Designing a nanobody against an FkbM domain-containing methyltransferase

The nanobody covers a helical stretch and its flanking loops on the target, a methyltransferase FkbM domain-containing protein. On this surface, a phenylalanine and a tyrosine sit among charged side chains.

Target sequence: MVDLNRFEKQIYCQNGEAGILEAIFRRIGTTNKFYVEFGSSFDGSECNTRFFREKRGWSGILMDAEAALPIIGKEFVTAENINFLFEKYKVPGEFDLLSIDIDGNDYWVWKALRAEYSPRVVVIEYNANVPVNRSAVVEYDPHFRWDDTDYYGASLLALTELAATKGYSLLGCESRGINAFFVRNDLVKDNFALRDIQEVYKPPRYEREGGGLGHHPSGRAMKNLR

Starting nanobody: QVQLVESGGRLVQTGGSLRLSCAASGDTFSDLNMGWFRQAPGKEREFVAAISWNGRSTYYADSVAGRFTISRDNAKNTVALQMNSLKPEDTAIYYCAAVRSGSGSAEYRYWGQGTQVTVSS

Here is the predicted structure of the unmutated complex.
Amino acid sequence: MVDLNRFEKQIYCQNGEAGILEAIFRRIGTTNKFYVEFGSSFDGSECNTRFFREKRGWSGILMDAEAALPIIGKEFVTAENINFLFEKYKVPGEFDLLSIDIDGNDYWVWKALRAEYSPRVVVIEYNANVPVNRSAVVEYDPHFRWDDTDYYGASLLALTELAATKGYSLLGCESRGINAFFVRNDLVKDNFALRDIQEVYKPPRYEREGGGLGHHPSGRAMKNLR
Amino acid sequence: QVQLVESGGRLVQTGGSLRLSCAASGDTFSDLNMGWFRQAPGKEREFVAAISWNGRSTYYADSVAGRFTISRDNAKNTVALQMNSLKPEDTAIYYCAAVRSGSGSAEYRYWGQGTQVTVSS
């Protein structure tokens, strides 16, 4: 099976996500070309959906707690408000892409999203500083703020287990160890040969201030889910 | 254009209950997400509760969760706030607010004039 990492191309996204997403949608097609992105940055300039909005005719909803432009909803997304927000913005039940990058509660927000909201593809940040064999997540805190350490989000295994409960399968990770890509299970047959998590896991390949790879150790314990 | 008029604010004793109502006119009420906010003297206005345009989702500030219930009646173009187990710290002017559903600004655009709630000890 063709390795999705060979399609990486950084176009307005932080890493190679735009190319990976384009390769996925070439295989599964699109429906309404509608996206929802949490954590689009304050001005939407560096995010996973900009390429599709500007170059592929997609439309959708952008949300960020620090939004500075009218195109972006100024929202602090939590497990308590995500379903209200999806209704507030009239997000359709079926749509093409959900992108989650809110620097902490990513797992909990996705977990809280009602099953009637059924994106075909989910891209979500994972904590690559956690080993692939560990299922761990930060304690839920609706007021969470990331402190530039390795205490954020959830391990790839935790997200993969969550995805399975929602009817999604892991396709891969981009090469720098930041984002994981999931596809809805009904789209796997005839489009993808799923690989084992150890084969798709990418360790942190990003530099931290002061040198080294990944984020600084926080000394804080993440919650083990099993 | 939306006009919002709150009613029902009054003096109540600690532990009491009170129901606020907000009547909406002007725009299609069924397209509006509704919220309640409050402002105590010397404090900034704070979020209390919200309900989606279709009524399917609600959420509450931590300080009122379990005590307050927001509801809406799209046939009557009203939103209500049922306030139970009232405390002196709930004393404030309560404002009804609205924002149109769909893409656009996240901020509530339409505001009522407010109704005073006073909780005595």
């Amino acid at each position: 099976m063709v390795d999705l990492n060979r399609f990486e191309k950084q176009i307005y996204c932080q890493n190679g996500e735009a190319g990976i997403l384009e390769a996925i949608f070439r295989r599964i097609g699109t429906t309404n070309k509608f996206y929802v992105e949490f954590g689009s940055s304050f001005d939407g300039s560096e995010c996973n959906t900009r390429f599709f909005r500007e170059k592929r005719g997609w439309s959708g909803i952008l949300m960020d707690a620090e939004a500075a432009l009218p195109i972006i909803g100024k929202e602090f997304v939590t497990a308590e408000n995500i379903n209200f927000l999806f209704e507030k913005y009239k997000v359709p039940g079926e749509f093409d892409l959900l992108s989650i990058d809110i620097d902490g509660n990513d797992y909990w927000v996705w977990k809280a999203l009602r099953a009637e909201y059924s994106p075909r593809v989910v891209v979500i940040e994972y904590n690559a500083n956690v080993p692939v064999n560990r299922s761990a997540v930060v304690e839920y805190d609706p007021h969470f703020r990331w402190d530039d350490t390795d205490y954020y989000g959830a391990s790839l295994l935790a997200l993969t287990e969550l995805a399975a409960t929602k009817g999604y399968s892991l396709l891969g990770c981009e090469s720098r160890g930041i984002n994981a890509f999931f596809v809805r299970n009904d789209l796997v047959k005839d489009n993808f040969a799923l690989r084992d998590i150890q084969e798709v896991y990418k360790p942190p390949r990003y530099e931290r201030e002061g040198g080294g790879l990944g984020h600084h150790p926080s000394g804080r314990a993440m919650k083990n889910l099993r | 254009q939306v006009q919002l008029v709150e009613s029902g604010g009054r003096l109540v004793q600690t532990g009491g209950s009170l129901r606020l109502s907000c009547a909406a006119s002007g725009d299609t009420f069924s397209d509006l997400n509704m919220g309640w906010f409050r402002q105590a003297p010397g404090k900034e206005r704070e979020f209390v509760a919200a309900i989606s345009w279709n009524g399917r989702s609600t959420y509450y500030a931590d300080s009122v969760a379990g005590r307050f219930t927001i509801s809406r009646d799209n046939a009557k173009n009203t939103v209500a706030l049922q306030m139970n187990s009232l405390k002196p710290e709930d004393t404030a002017i309560y404002y009804c607010a609205a924002v149109r559903s769909g893409s656009g600004s996240a901020e509530y655009r339409y505001w009522g004039q407010g109704t005073q709630v006073t909780v005595s000890s």

All structures and binding effects here, however believable, are computed and not measured. Residues are numbered sequentially along each chain, not by an antibody scheme. Substitutions are always in the nanobody, and each variant is built on and compared with the baseline, the best design so far.

What happens with Y59N and S101V, where Y59 rests on target N81 and F84 and S101 hydrogen-bonds to target K90? The variant comes out far behind in the prediction, with no reliable pose. Losing the aromatic ring, the serine hydroxyl or both may be responsible.

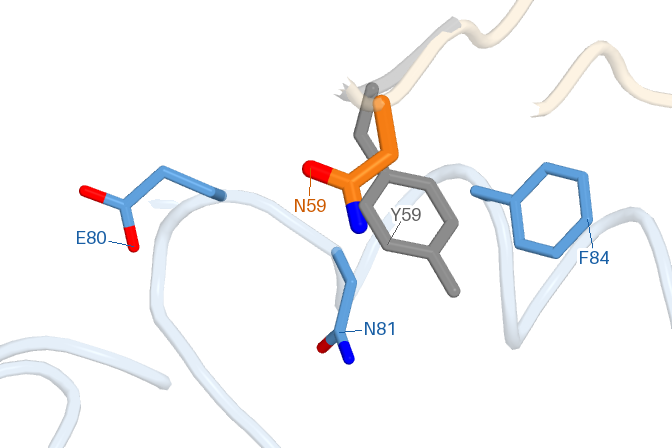
Y59N is overlaid on the baseline pose near target E80, N81 and F84, with the old side chain gray, the new one orange and target residues blue. In every panel, a dashed line is a polar contact in that particular model; the description keeps to bonds found in a majority of the models.

How do S101P and G104P fare in CDR3, where S101 bonds to target K90 and G104 grazes target P70 and Y89? The pair is predicted to be strongly deleterious. The model cannot place the nanobody with confidence, perhaps because two prolines restrict the loop while also removing a hydroxyl.

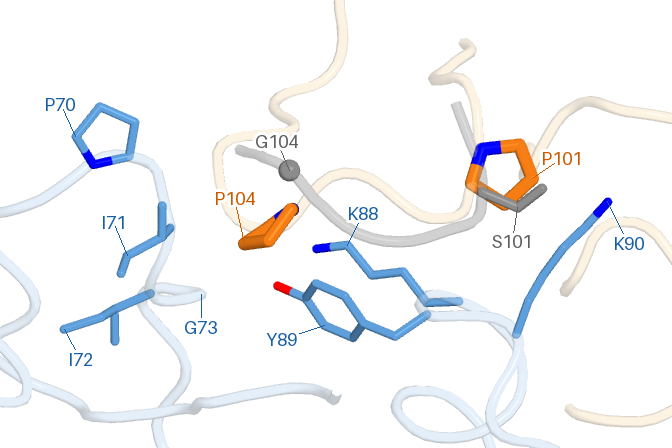
S101P and G104P are shown with target P70, Y89 and K90.

What about S57N with Y59M? Both old residues lie against target F84, and S57 also hydrogen-bonds to target E87 and R114. This variant is much less likely to bind, by the model, and its pose is uncertain. Asparagine may not fit where serine does, and methionine lacks tyrosine's flat face.

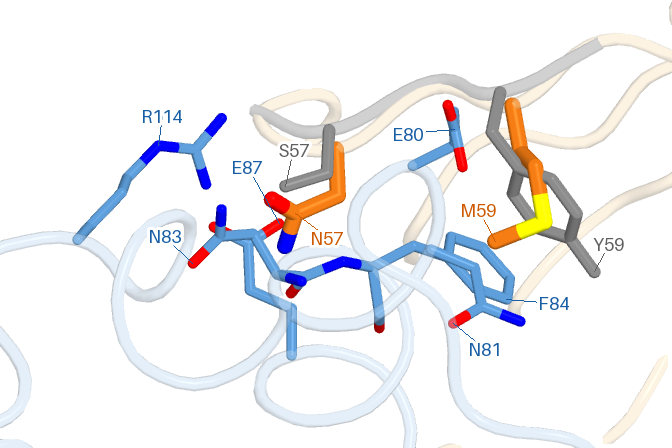
S57N and Y59M are overlaid on the baseline pose beside target N81, F84, E87 and R114.

What follows from W53Q and R56K, when W53 touches target K90 and the E87 backbone, and R56 forms a salt bridge with target E116? The combination is computed to be highly unfavorable, and no dependable complex emerges. Lysine keeps the charge, so the loss may lie in tryptophan's broad ring or arginine's reach.

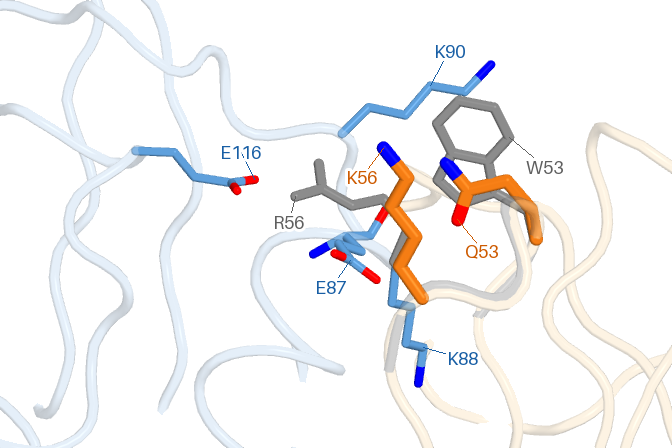
W53Q and R56K are set on the baseline pose near target E87, K90 and E116.

How does the model treat Y59H and Y108F, given that Y59 lies against target N81 and F84 while Y108 only brushes F84? The variant comes out far behind, without a trustworthy pose. Both positions stay aromatic, which suggests that ring size, polarity or a hydroxyl matters at one or both.

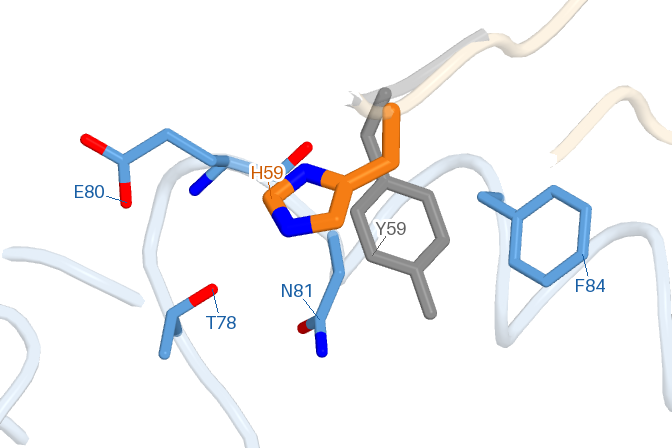
Y59H is set on the baseline pose beside target E80, N81 and F84.

What do D31E and I51H do, where D31 pairs with target K90 and I51 hardly reaches target F84? They are predicted to be strongly deleterious, and the pose is unresolved. Glutamate preserves the charge but lengthens the side chain, while histidine might disturb the nanobody's own packing at the base of CDR2.

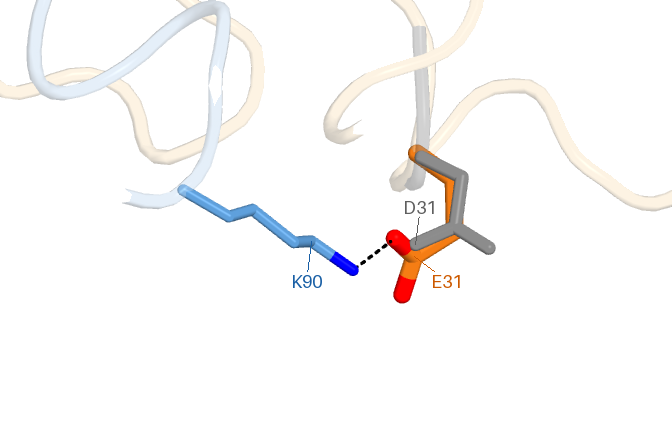
D31E is shown with target K90.

What is the effect of N54T, at a CDR2 position that only grazes target E87? It comes out far ahead in the prediction and becomes the baseline. T54 hydrogen-bonds to and presses against E87, and nanobody W53 now leans on that glutamate too. Threonine's hydroxyl and methyl group seem to suit its charged tip and nonpolar stem. That apparently outweighs the bonds lost from nanobody D31 and S101 to target K90, and from nanobody N33 to target K88.

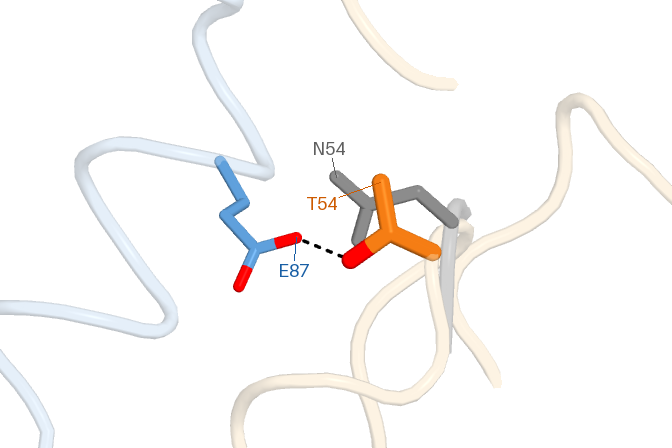
N54T is shown with target E87.

What does Y59T do alone, replacing a ring that now spans target E80, N81 and F84? It is computed to be highly unfavorable. Threonine still touches N81 and F84 but misses E80. Nanobody W53 and S57 give up some contact with target E87, although nanobody R56 gains a salt bridge to it. The large ring probably both covers this patch and steadies CDR2.

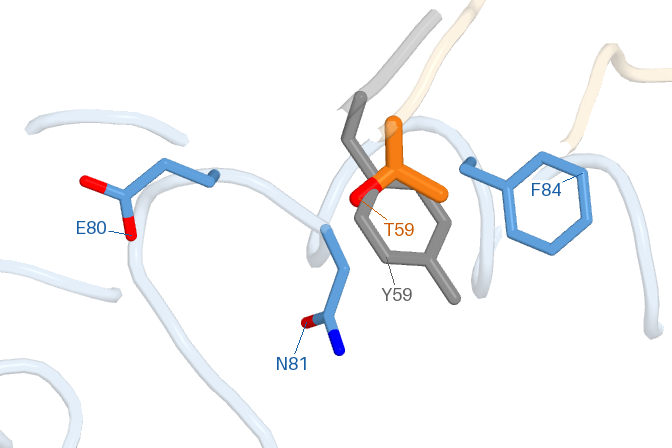
Y59T appears beside target E80, N81 and F84.

And S52G, which removes a side chain that touches target F84 and hydrogen-bonds to target E87? The variant is less likely to bind, by the model. Glycine makes little contact with either residue. The backbone at nanobody W53 and T54 gains hydrogen bonds to E87, but these apparently fall short of repaying the loss.

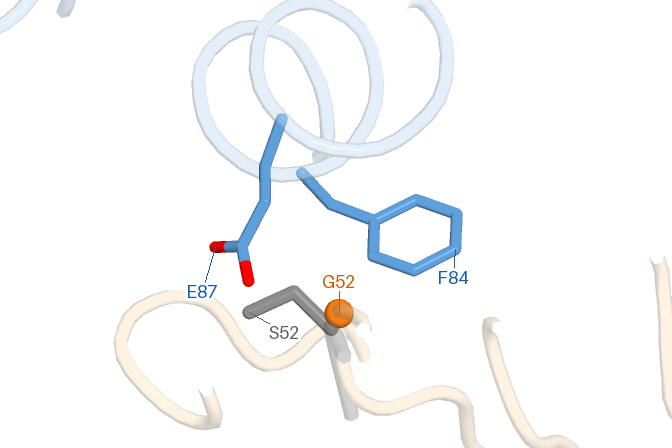
S52G appears beside target F84 and E87.

What comes of S105P and A106G, where S105 skims target K88 and Y89, and A106 rests on target K74 and bonds through its backbone to K88? The pair is predicted to be beneficial and joins the baseline. P105 lies lightly against target P70, G73, K74 and Y89, while G106 keeps the K88 bond. Nanobody D31 and R56 gain salt bridges to target K90 and E87, respectively. Proline followed by glycine may favor a useful turn, though neither can be credited alone.

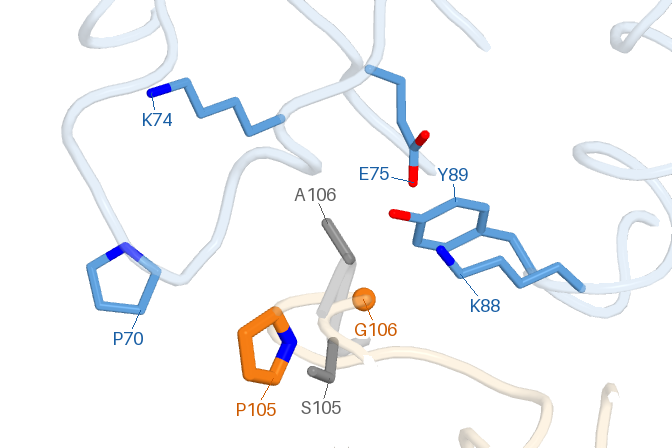
S105P and A106G are shown with target P70, K74, K88 and Y89.

How do R56A and P105L fare, when R56 bridges to target E87 and E116 and P105 sits lightly near target P70? The variant comes out far behind in the prediction. L105 settles onto P70 and A56 keeps a backbone bond to target R114, but both salt bridges vanish. Losing that charge is a plausible cause, as is losing proline's rigidity.

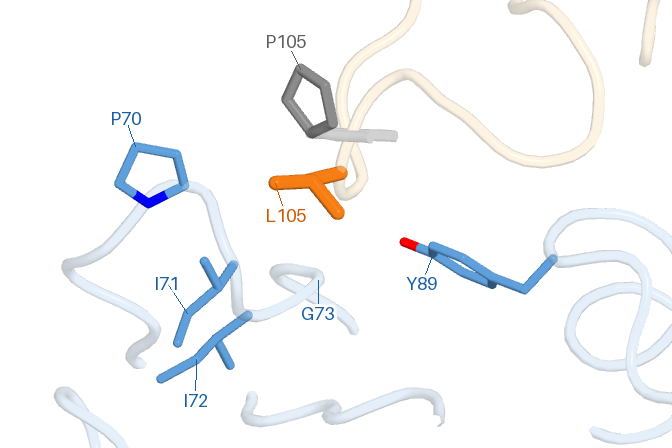
P105L is shown with target P70, I71 and Y89.

What if D31G removes the salt bridge to target K90 while S57R replaces the serine that meets target F84, E87 and R114? Binding becomes much less likely, by the model, which finds no convincing pose. Arginine may crowd the site and repel R114, and the missing salt bridge could add to the cost.

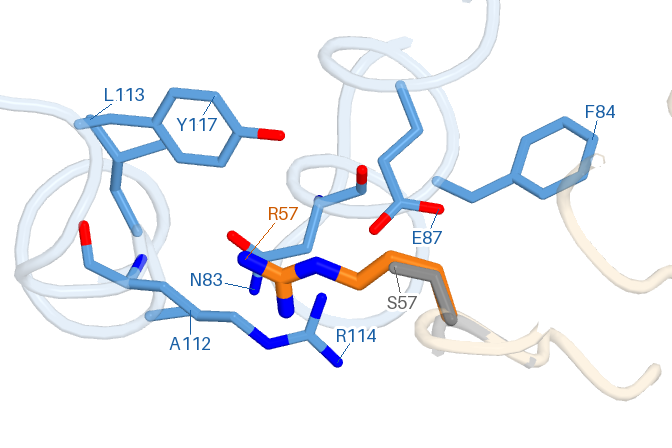
S57R is overlaid on the baseline pose among target N83, F84, E87 and R114.

What does G102R do at a glycine whose backbone hydrogen-bonds to that of target K88? It is computed to be unfavorable. The bond survives, and nanobody P105 gains contact with target I71 and I72, while nanobody R56 stops leaning on target E87. These shifts do not clearly explain the result, though a positive charge near target K88 and K90 may be unwelcome.

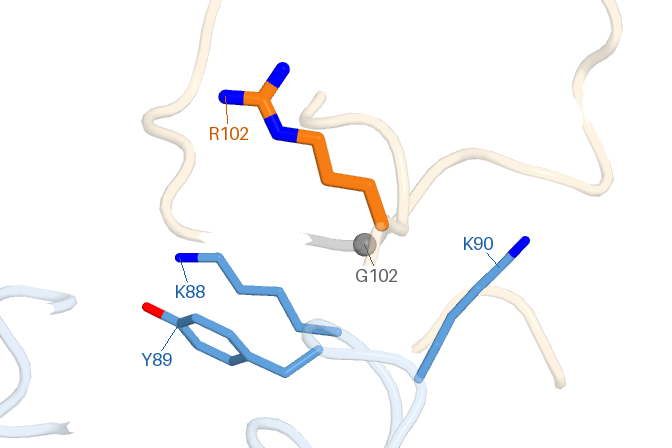
G102R appears beside target K88, Y89 and K90.

What about N33D with G102Y, where N33 lies against target F84 and K88 and G102 bonds to the K88 backbone? Together they are predicted to be strongly deleterious, leaving no reliable pose. A charge beside F84 could be costly, as could a bulky ring in place of glycine.

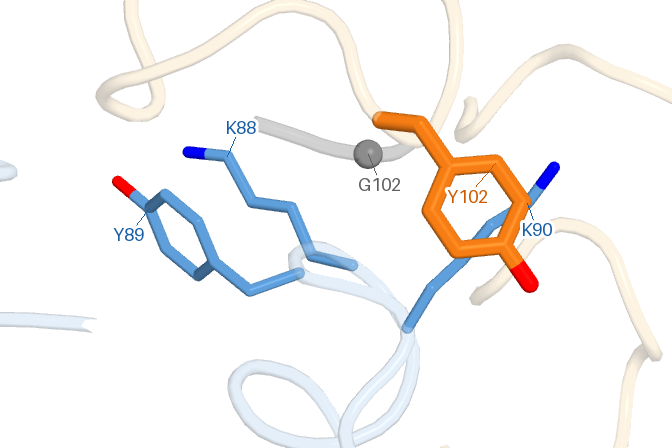
G102Y is set on the baseline pose near target K88, Y89 and K90.

Where do W53T and T58N lead, given that W53 covers target E87 and K90 and T58 scarcely meets target E80? The variant falls far behind in the prediction and cannot be placed confidently. Threonine probably cannot replace tryptophan's broad surface, although T58N may contribute.

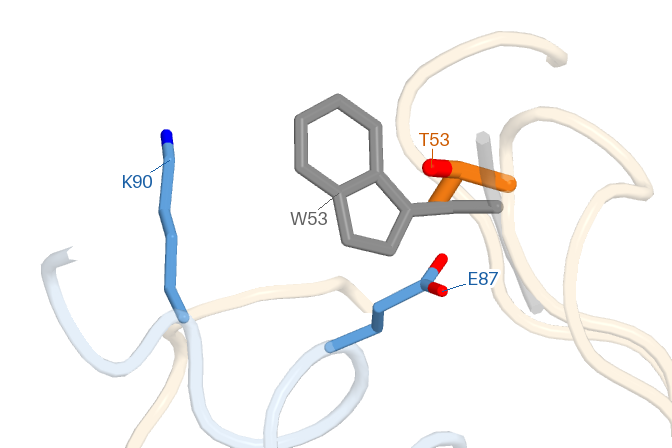
W53T is shown with target E87 and K90.

What happens when S52G is paired with G104L, where S52 contacts target F84 and E87 and G104 brushes target P70 and Y89? The pair is computed to be favorable and becomes the baseline. L104 nestles against target I71 and Y89. G52 again makes little contact, and the backbone at nanobody W53 and T54 again bonds to E87, while nanobody D31 loses its salt bridge. Since S52G alone is unfavorable on an earlier baseline, leucine's hydrophobic contact is a plausible source of the gain, but G104L is not tested alone.

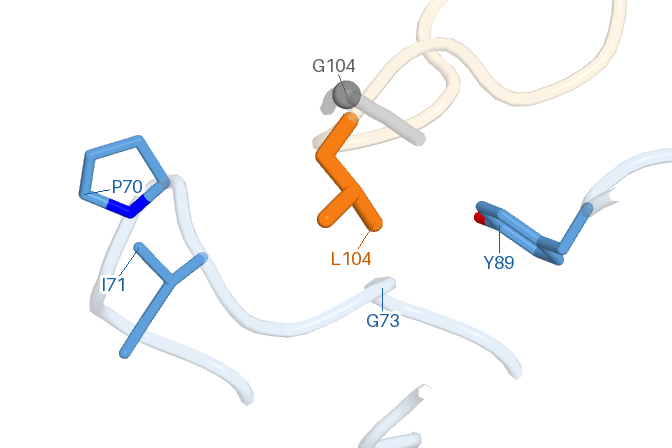
G104L is shown with target P70, I71 and Y89.

How do S57L and G102N fare, when S57 hydrogen-bonds to target N83, E87 and R114 and G102 to target K88? The variant is much less likely to bind, by the model, and has no dependable pose. Leucine cannot make serine's side-chain bonds, and asparagine may not suit the backbone shape at 102.

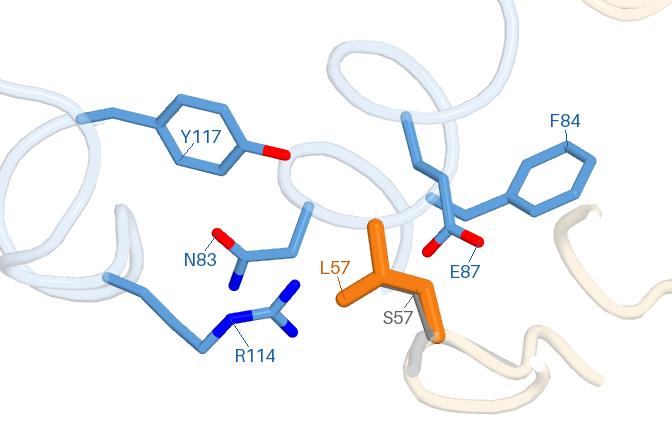
S57L is overlaid on the baseline pose among target N83, F84, E87 and R114.

The best design overall carries S52G, N54T, G104L, S105P and A106G. It comes out far ahead of the starting nanobody in the prediction, with a confidently modelled interface.

Final nanobody: QVQLVESGGRLVQTGGSLRLSCAASGDTFSDLNMGWFRQAPGKEREFVAAIGWTGRSTYYADSVAGRFTISRDNAKNTVALQMNSLKPEDTAIYYCAAVRSGSLPGEYRYWGQGTQVTVSS

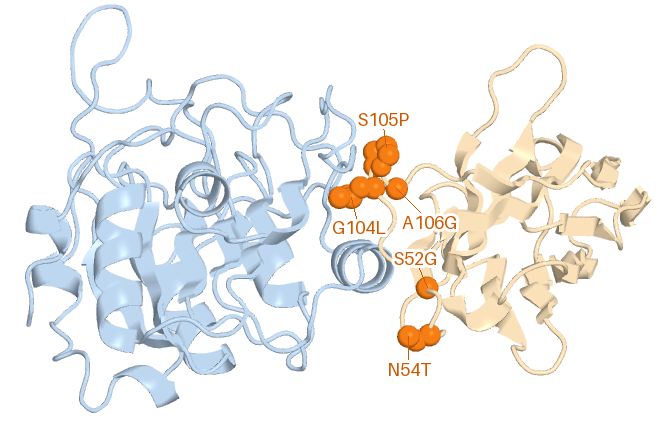
The final complex is shown with the target pale blue, the nanobody pale orange and the side chains that differ from the start as orange spheres.

The predictions favor a binder that surrounds target E87 with hydrogen bonds from CDR2. Threonine at nanobody position 54 is the clearest single gain, alongside a small, hydroxyl-bearing serine at 57. They also favor tyrosine at 59 across target E80, N81 and F84. Tryptophan at 53 against target E87 and K90, and arginine at 56 near target E116, appear worth keeping, though the evidence for these and for S57 comes from paired substitutions.

In CDR3, the predictions favor glycines at 102 and 106 whose backbones bond to target K88, leucine at 104 against target I71 and Y89, and proline at 105 beside target P70. The salt bridge from nanobody D31 seems dispensable. Designs to avoid, by the model, are those that shrink the aromatic residues at 53 or 59, enlarge the serine at 57, or give position 102 a sizable side chain.